The starting design is an antibody Fv modelled against a cytochrome c5 family protein, where it sits across loops and neighbouring helices.

Target sequence: MSKEAIEKRIEPAAQHYVAGEQSDQQASSGGGARSGEQVYNPFCAACHTSGVMGAPKINNAEDWEPRLAQGMDTVLSHAINGYNAMPPKGTCSDCSDDEIQAAIDYMIADI

Starting design: VH: QITLKESGPTLVKPTQTLTLTCTVSGFSLTHYLIHWIRQPPGKALEWLGVIDSDDNKMYNAAFMSRLTITKDNSKNQVVLTMNNMDPVDTATYYCAREDRARGGLDYWGQGTLVTVSS VL: DIQMTQSPSSLSASVGDRVTITCKASQDIYGPLAWYQQKPGKAPKLLIYDASTRFTGVPDRFSGSGYGTDFTFTISSLQPEDIATYFCQQDTRLPWTFGQGTKLEIK

All structures, and every gain, loss or neutral effect described here, are computational estimates rather than measurements. Binder residues are marked HC (heavy chain) or LC (light chain), with sequential numbering along each chain.

HC L33, V50, D52 and M58 surround target M53, while HC R100 pairs with target D63. LC Y30, P32, D91, R93, L94 and W96 meet the target around N81, Y83, N84 and A85. Each round is compared with the reference, the best design so far.

Round 1 tests HC N56→L / LC L94→N, at residues that rest against target V52 and A85, respectively. Per the calculation, the pair appears to compromise binding. No reliable pose emerges to explain why, and neither substitution can be singled out.

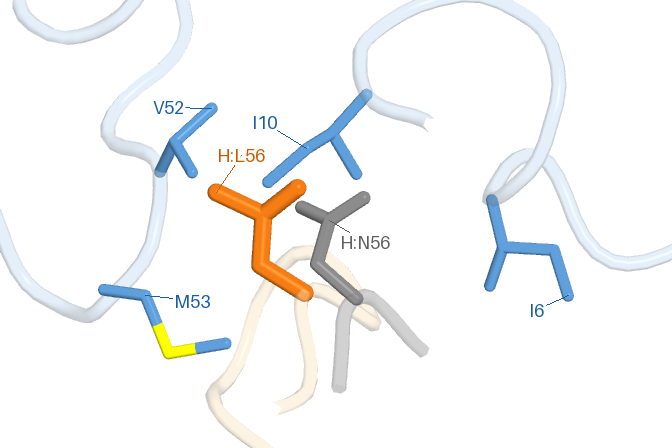
HC N56→L, overlaid on the earlier pose, is shown near target V52 and M53, with the old side chain gray, the new one orange and target residues blue. These views use one predicted model apiece and draw its polar contacts as dashes; the text goes by what most predictions agree on, which may be fewer bonds.

Round 2 makes HC R100→K / LC P32→D. The arginine pairs with target D63 but lies near the positive K57 and R67, and the proline touches target Y83. The predicted outcome is a gain, and this variant becomes the reference. In a shifted pose, HC K100 keeps the salt bridge and loses the charge proximity to R67. LC D32 hydrogen-bonds to target H78, and LC Y30 settles against target S77 and H78. The new polar bond may help, though neither substitution is isolated.

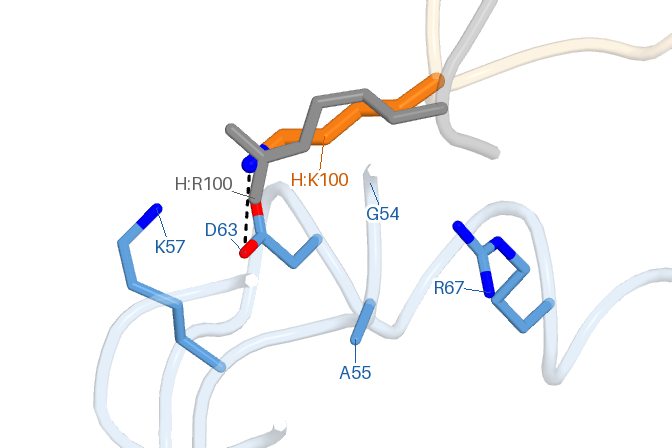
HC R100→K is shown with target K57, D63 and R67.

Round 3 combines HC V50→L / LC D32→S, altering a contact with target M53 and the bond to target H78. By the model's reckoning, this variant binds far more weakly than the reference. It has no dependable pose, so crowding at M53 and loss of the bond are only possibilities.

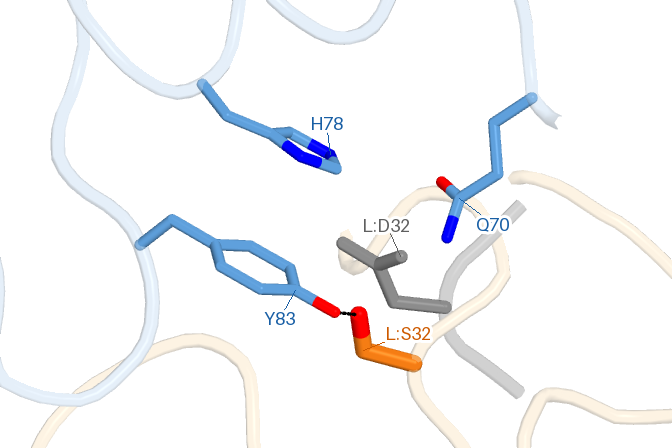
LC D32→S is shown with target Q70, H78 and Y83.

Round 4, HC L33→E, replaces a leucine lying against target M53. Swap in glutamate and the Fv ends up a much weaker binder in the model. The pose is uncertain, but a charge beside the nonpolar methionine would plausibly be costly to bury.

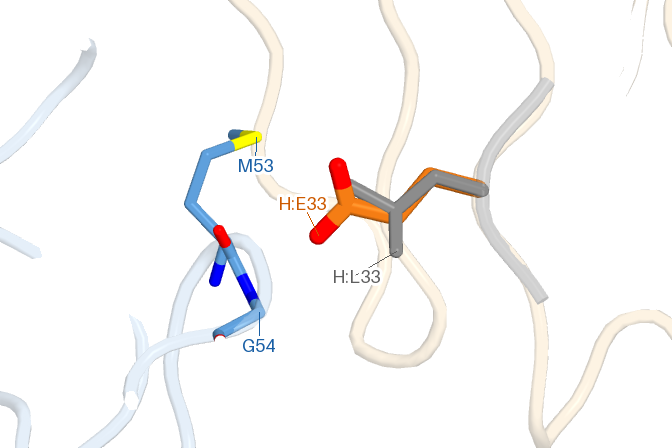
HC L33→E is overlaid on the earlier pose beside target M53 and G54.

In round 5, HC D52→F replaces an aspartate that touches target M53 and hydrogen-bonds to its backbone. The likely effect is that binding gets far weaker. The model settles on no clear pose. Phenylalanine cannot make that bond and may also be too bulky.

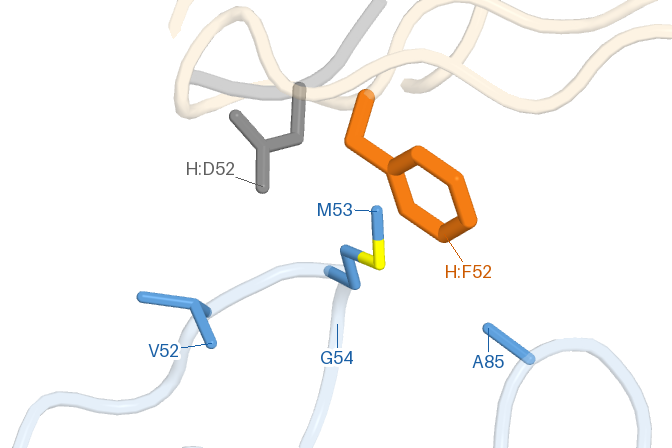
HC D52→F is shown with target V52, M53 and G54.

Round 6 tests LC D50→L, where the aspartate only grazes target Q70. Per the calculation, the substitution appears to boost binding, and it is carried forward. Leucine packs against Q70, suggesting that this edge of the site benefits from more nonpolar contact.

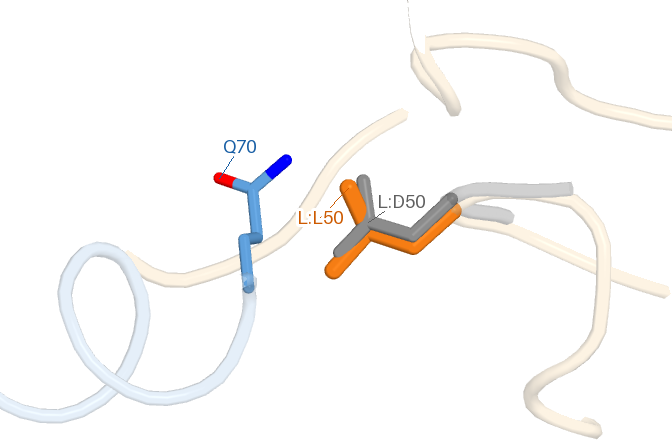
LC D50→L is shown with target Q70.

Round 7, LC Y30→R, removes a tyrosine that lies on target S77 and H78 and hydrogen-bonds to N81. The computed outcome against the reference is a large loss. Arginine still touches H78 and bonds to the backbone of target G82, but the pose shifts and LC Y67 loses its bond to target T74. The flat ring probably seats the light chain on this helix better than a flexible side chain does.

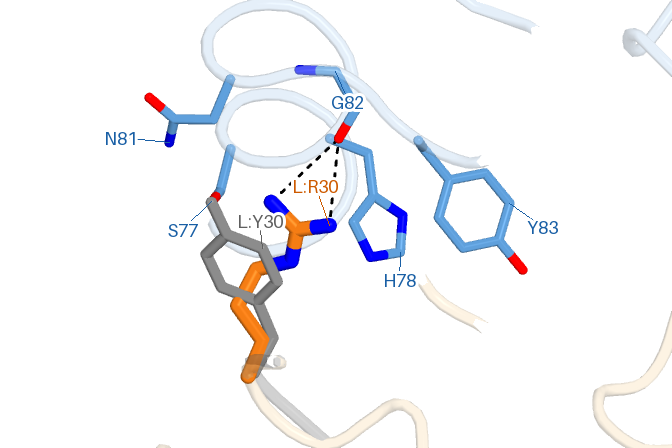
LC Y30→R is shown with target S77, H78, N81 and G82, the old binder overlaid on the new pose.

Round 8 makes HC D54→Y / HC K100→D / LC D91→S. Beforehand, HC D54 brushes target S50, HC K100 pairs with target D63, and the LC D91 backbone bonds to target N84. By the model's reckoning, the variant is a stronger binder, and it becomes the reference. HC Y54 bonds to the S50 backbone and covers target S50 and V52. HC D100 gives up the salt bridge, while LC S91 keeps the backbone bond. The tyrosine's added contacts are a plausible cause, but credit cannot be divided among the three.

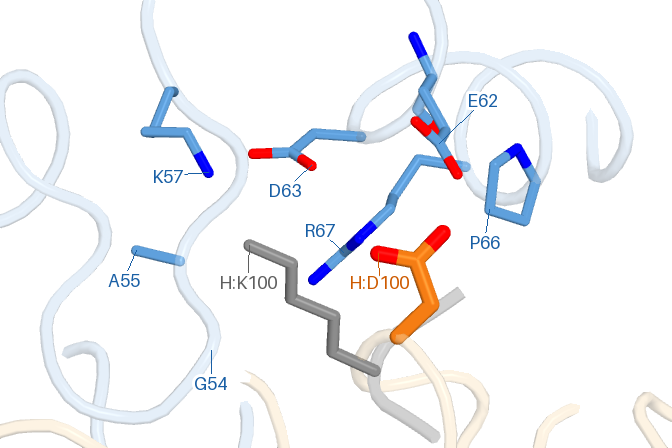
HC K100→D is shown with target K57, E62, D63 and R67.

Round 9, HC D52→L, revisits the aspartate bonded to the backbone of target M53. With leucine swapped in, predicted binding ends up far weaker, and no trustworthy pose results. Since leucine and phenylalanine fare alike, the position probably needs its hydrogen bond more than added nonpolar surface.

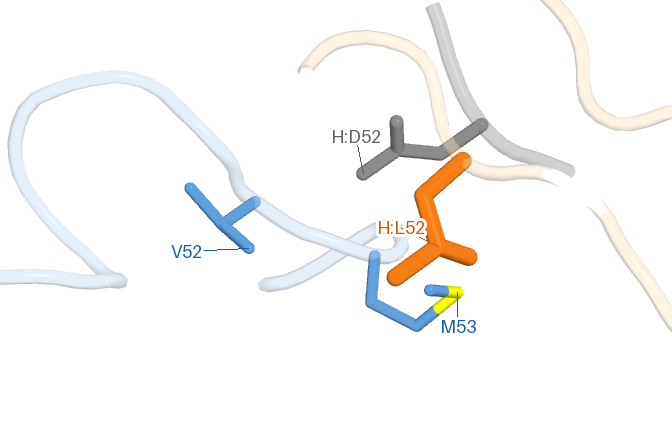
HC D52→L is overlaid on the earlier pose beside target V52 and M53.

In round 10, HC A101→L enlarges a residue touching target G54. The likely effect is that binding gets neither stronger nor weaker, and alanine stays. Leucine touches the same glycine, so its extra atoms apparently find little to do.

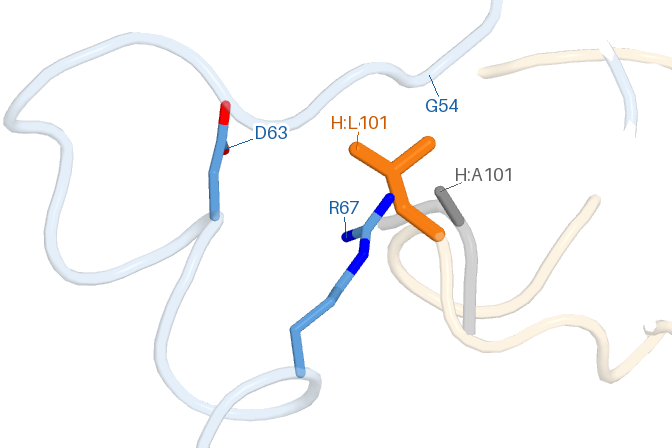
HC A101→L is shown with target G54, D63 and R67.

Round 11 tests LC D32→S alone, with the aspartate now bonded to both target Q70 and H78. Per the calculation, it appears to compromise binding severely. Serine instead touches and bonds to target Y83, which seems a poor exchange. This substitution could account for the loss in round 3, leaving the effect of HC V50→L unresolved.

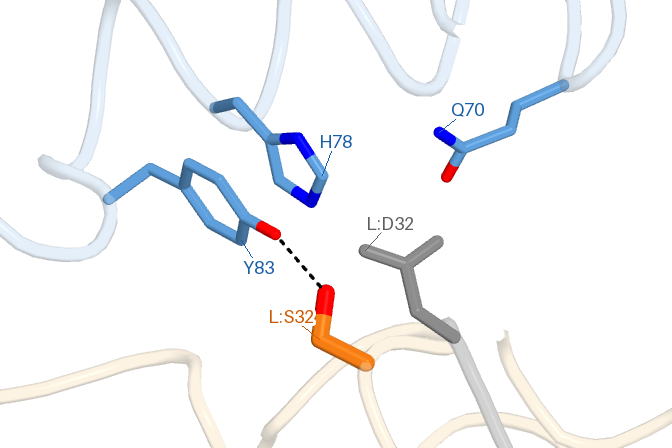
LC D32→S is shown beside target Q70, H78 and Y83.

Round 12 makes HC D100→R, where the aspartate's contact is a bond from its backbone to target R67. The predicted outcome is a gain, and the substitution joins the reference. Arginine, the starting residue here, now forms salt bridges with both target E62 and D63, while HC A101 takes over the backbone bond. Charge complementarity is the likely reason, which suggests that round 8 improves despite its aspartate.

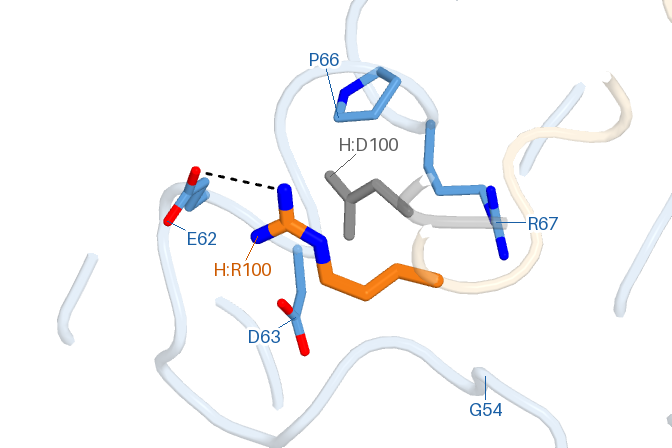
HC D100→R is shown with target E62, D63 and R67.

Round 13, LC D32→L, replaces the aspartate that bonds to target Q70 and H78 and now also touches Y83. By the model's reckoning, this is a far weaker binder than the reference. No reliable pose is found, but leucine's similar size suggests that the missing polar bonds matter.

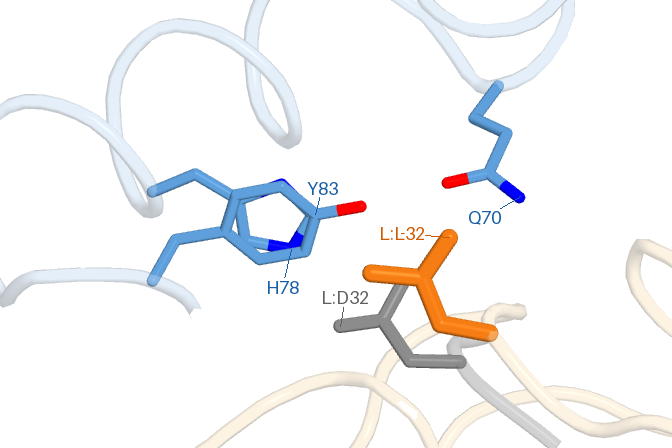
LC D32→L is shown with target Q70, H78 and Y83.

Round 14 combines HC H31→R / HC R100→K / LC T92→R. The histidine has no consistent contact, the arginine bridges target E62 and D63, and the threonine shares a backbone bond with target N84. Swap in all three and modelled binding ends up much weaker. HC K100 pairs only with D63 and sits near target K57, while HC R31 scarcely reaches E62. LC R92 gains a bond to the backbone of target G82 as LC R93 loses one. Losing the E62 bridge may contribute, though the effects are not separable.

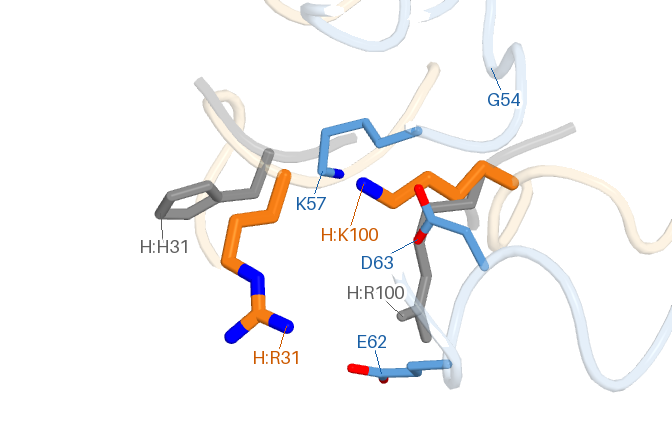
HC R100→K and HC H31→R are shown with target K57, E62 and D63.

Round 15 tests HC R100→D / LC G31→H, changing the same bridging arginine and a glycine in marginal contact with target Q70. The likely effect is that binding gets far weaker. HC D100 makes neither salt bridge, and LC H31 bonds to Q70 while LC D32 loses its own bond there. The charge reversal probably hurts, in line with round 12, and competition for Q70 may add to the cost.

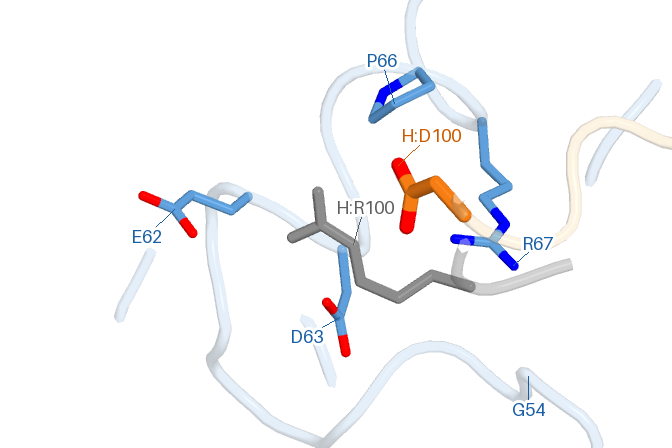
HC R100→D is shown with target E62, D63, P66 and R67.

The best design overall is the round 12 variant, which has a confidently modelled interface and is predicted to bind far better than the start. It differs from the start by HC D54→Y / LC P32→D / LC D50→L / LC D91→S.

Final design: VH: QITLKESGPTLVKPTQTLTLTCTVSGFSLTHYLIHWIRQPPGKALEWLGVIDSYDNKMYNAAFMSRLTITKDNSKNQVVLTMNNMDPVDTATYYCAREDRARGGLDYWGQGTLVTVSS VL: DIQMTQSPSSLSASVGDRVTITCKASQDIYGDLAWYQQKPGKAPKLLIYLASTRFTGVPDRFSGSGYGTDFTFTISSLQPEDIATYFCQQSTRLPWTFGQGTKLEIK

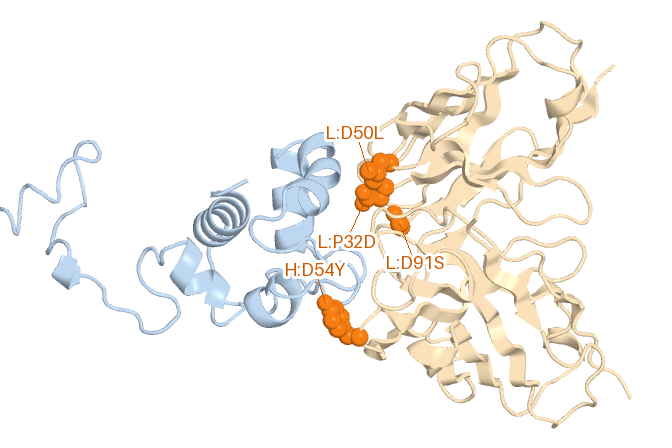
The final complex is shown with the target pale blue, the binder pale orange and side chains that differ from the start as orange spheres.

The predictions favor a nonpolar pocket of HC L33, V50 and M58 around target M53, with HC D52 bonding to its backbone. They favor arginine at HC 100 facing target E62 and D63, aspartate at LC 32 for target Q70 and H78, tyrosine at LC 30 along the helix, and leucine at LC 50 near target P66 and Q70. HC Y54 covers target S50 and V52, and LC T92, R93, L94 and W96 hold target N81, G82 and N84, although none of these is tested alone. Extra bulk at HC 101 brings no predicted benefit. The changes to avoid are a negative charge at HC 33 or HC 100, nonpolar replacements for HC D52, serine or leucine at LC 32, and arginine at LC 30.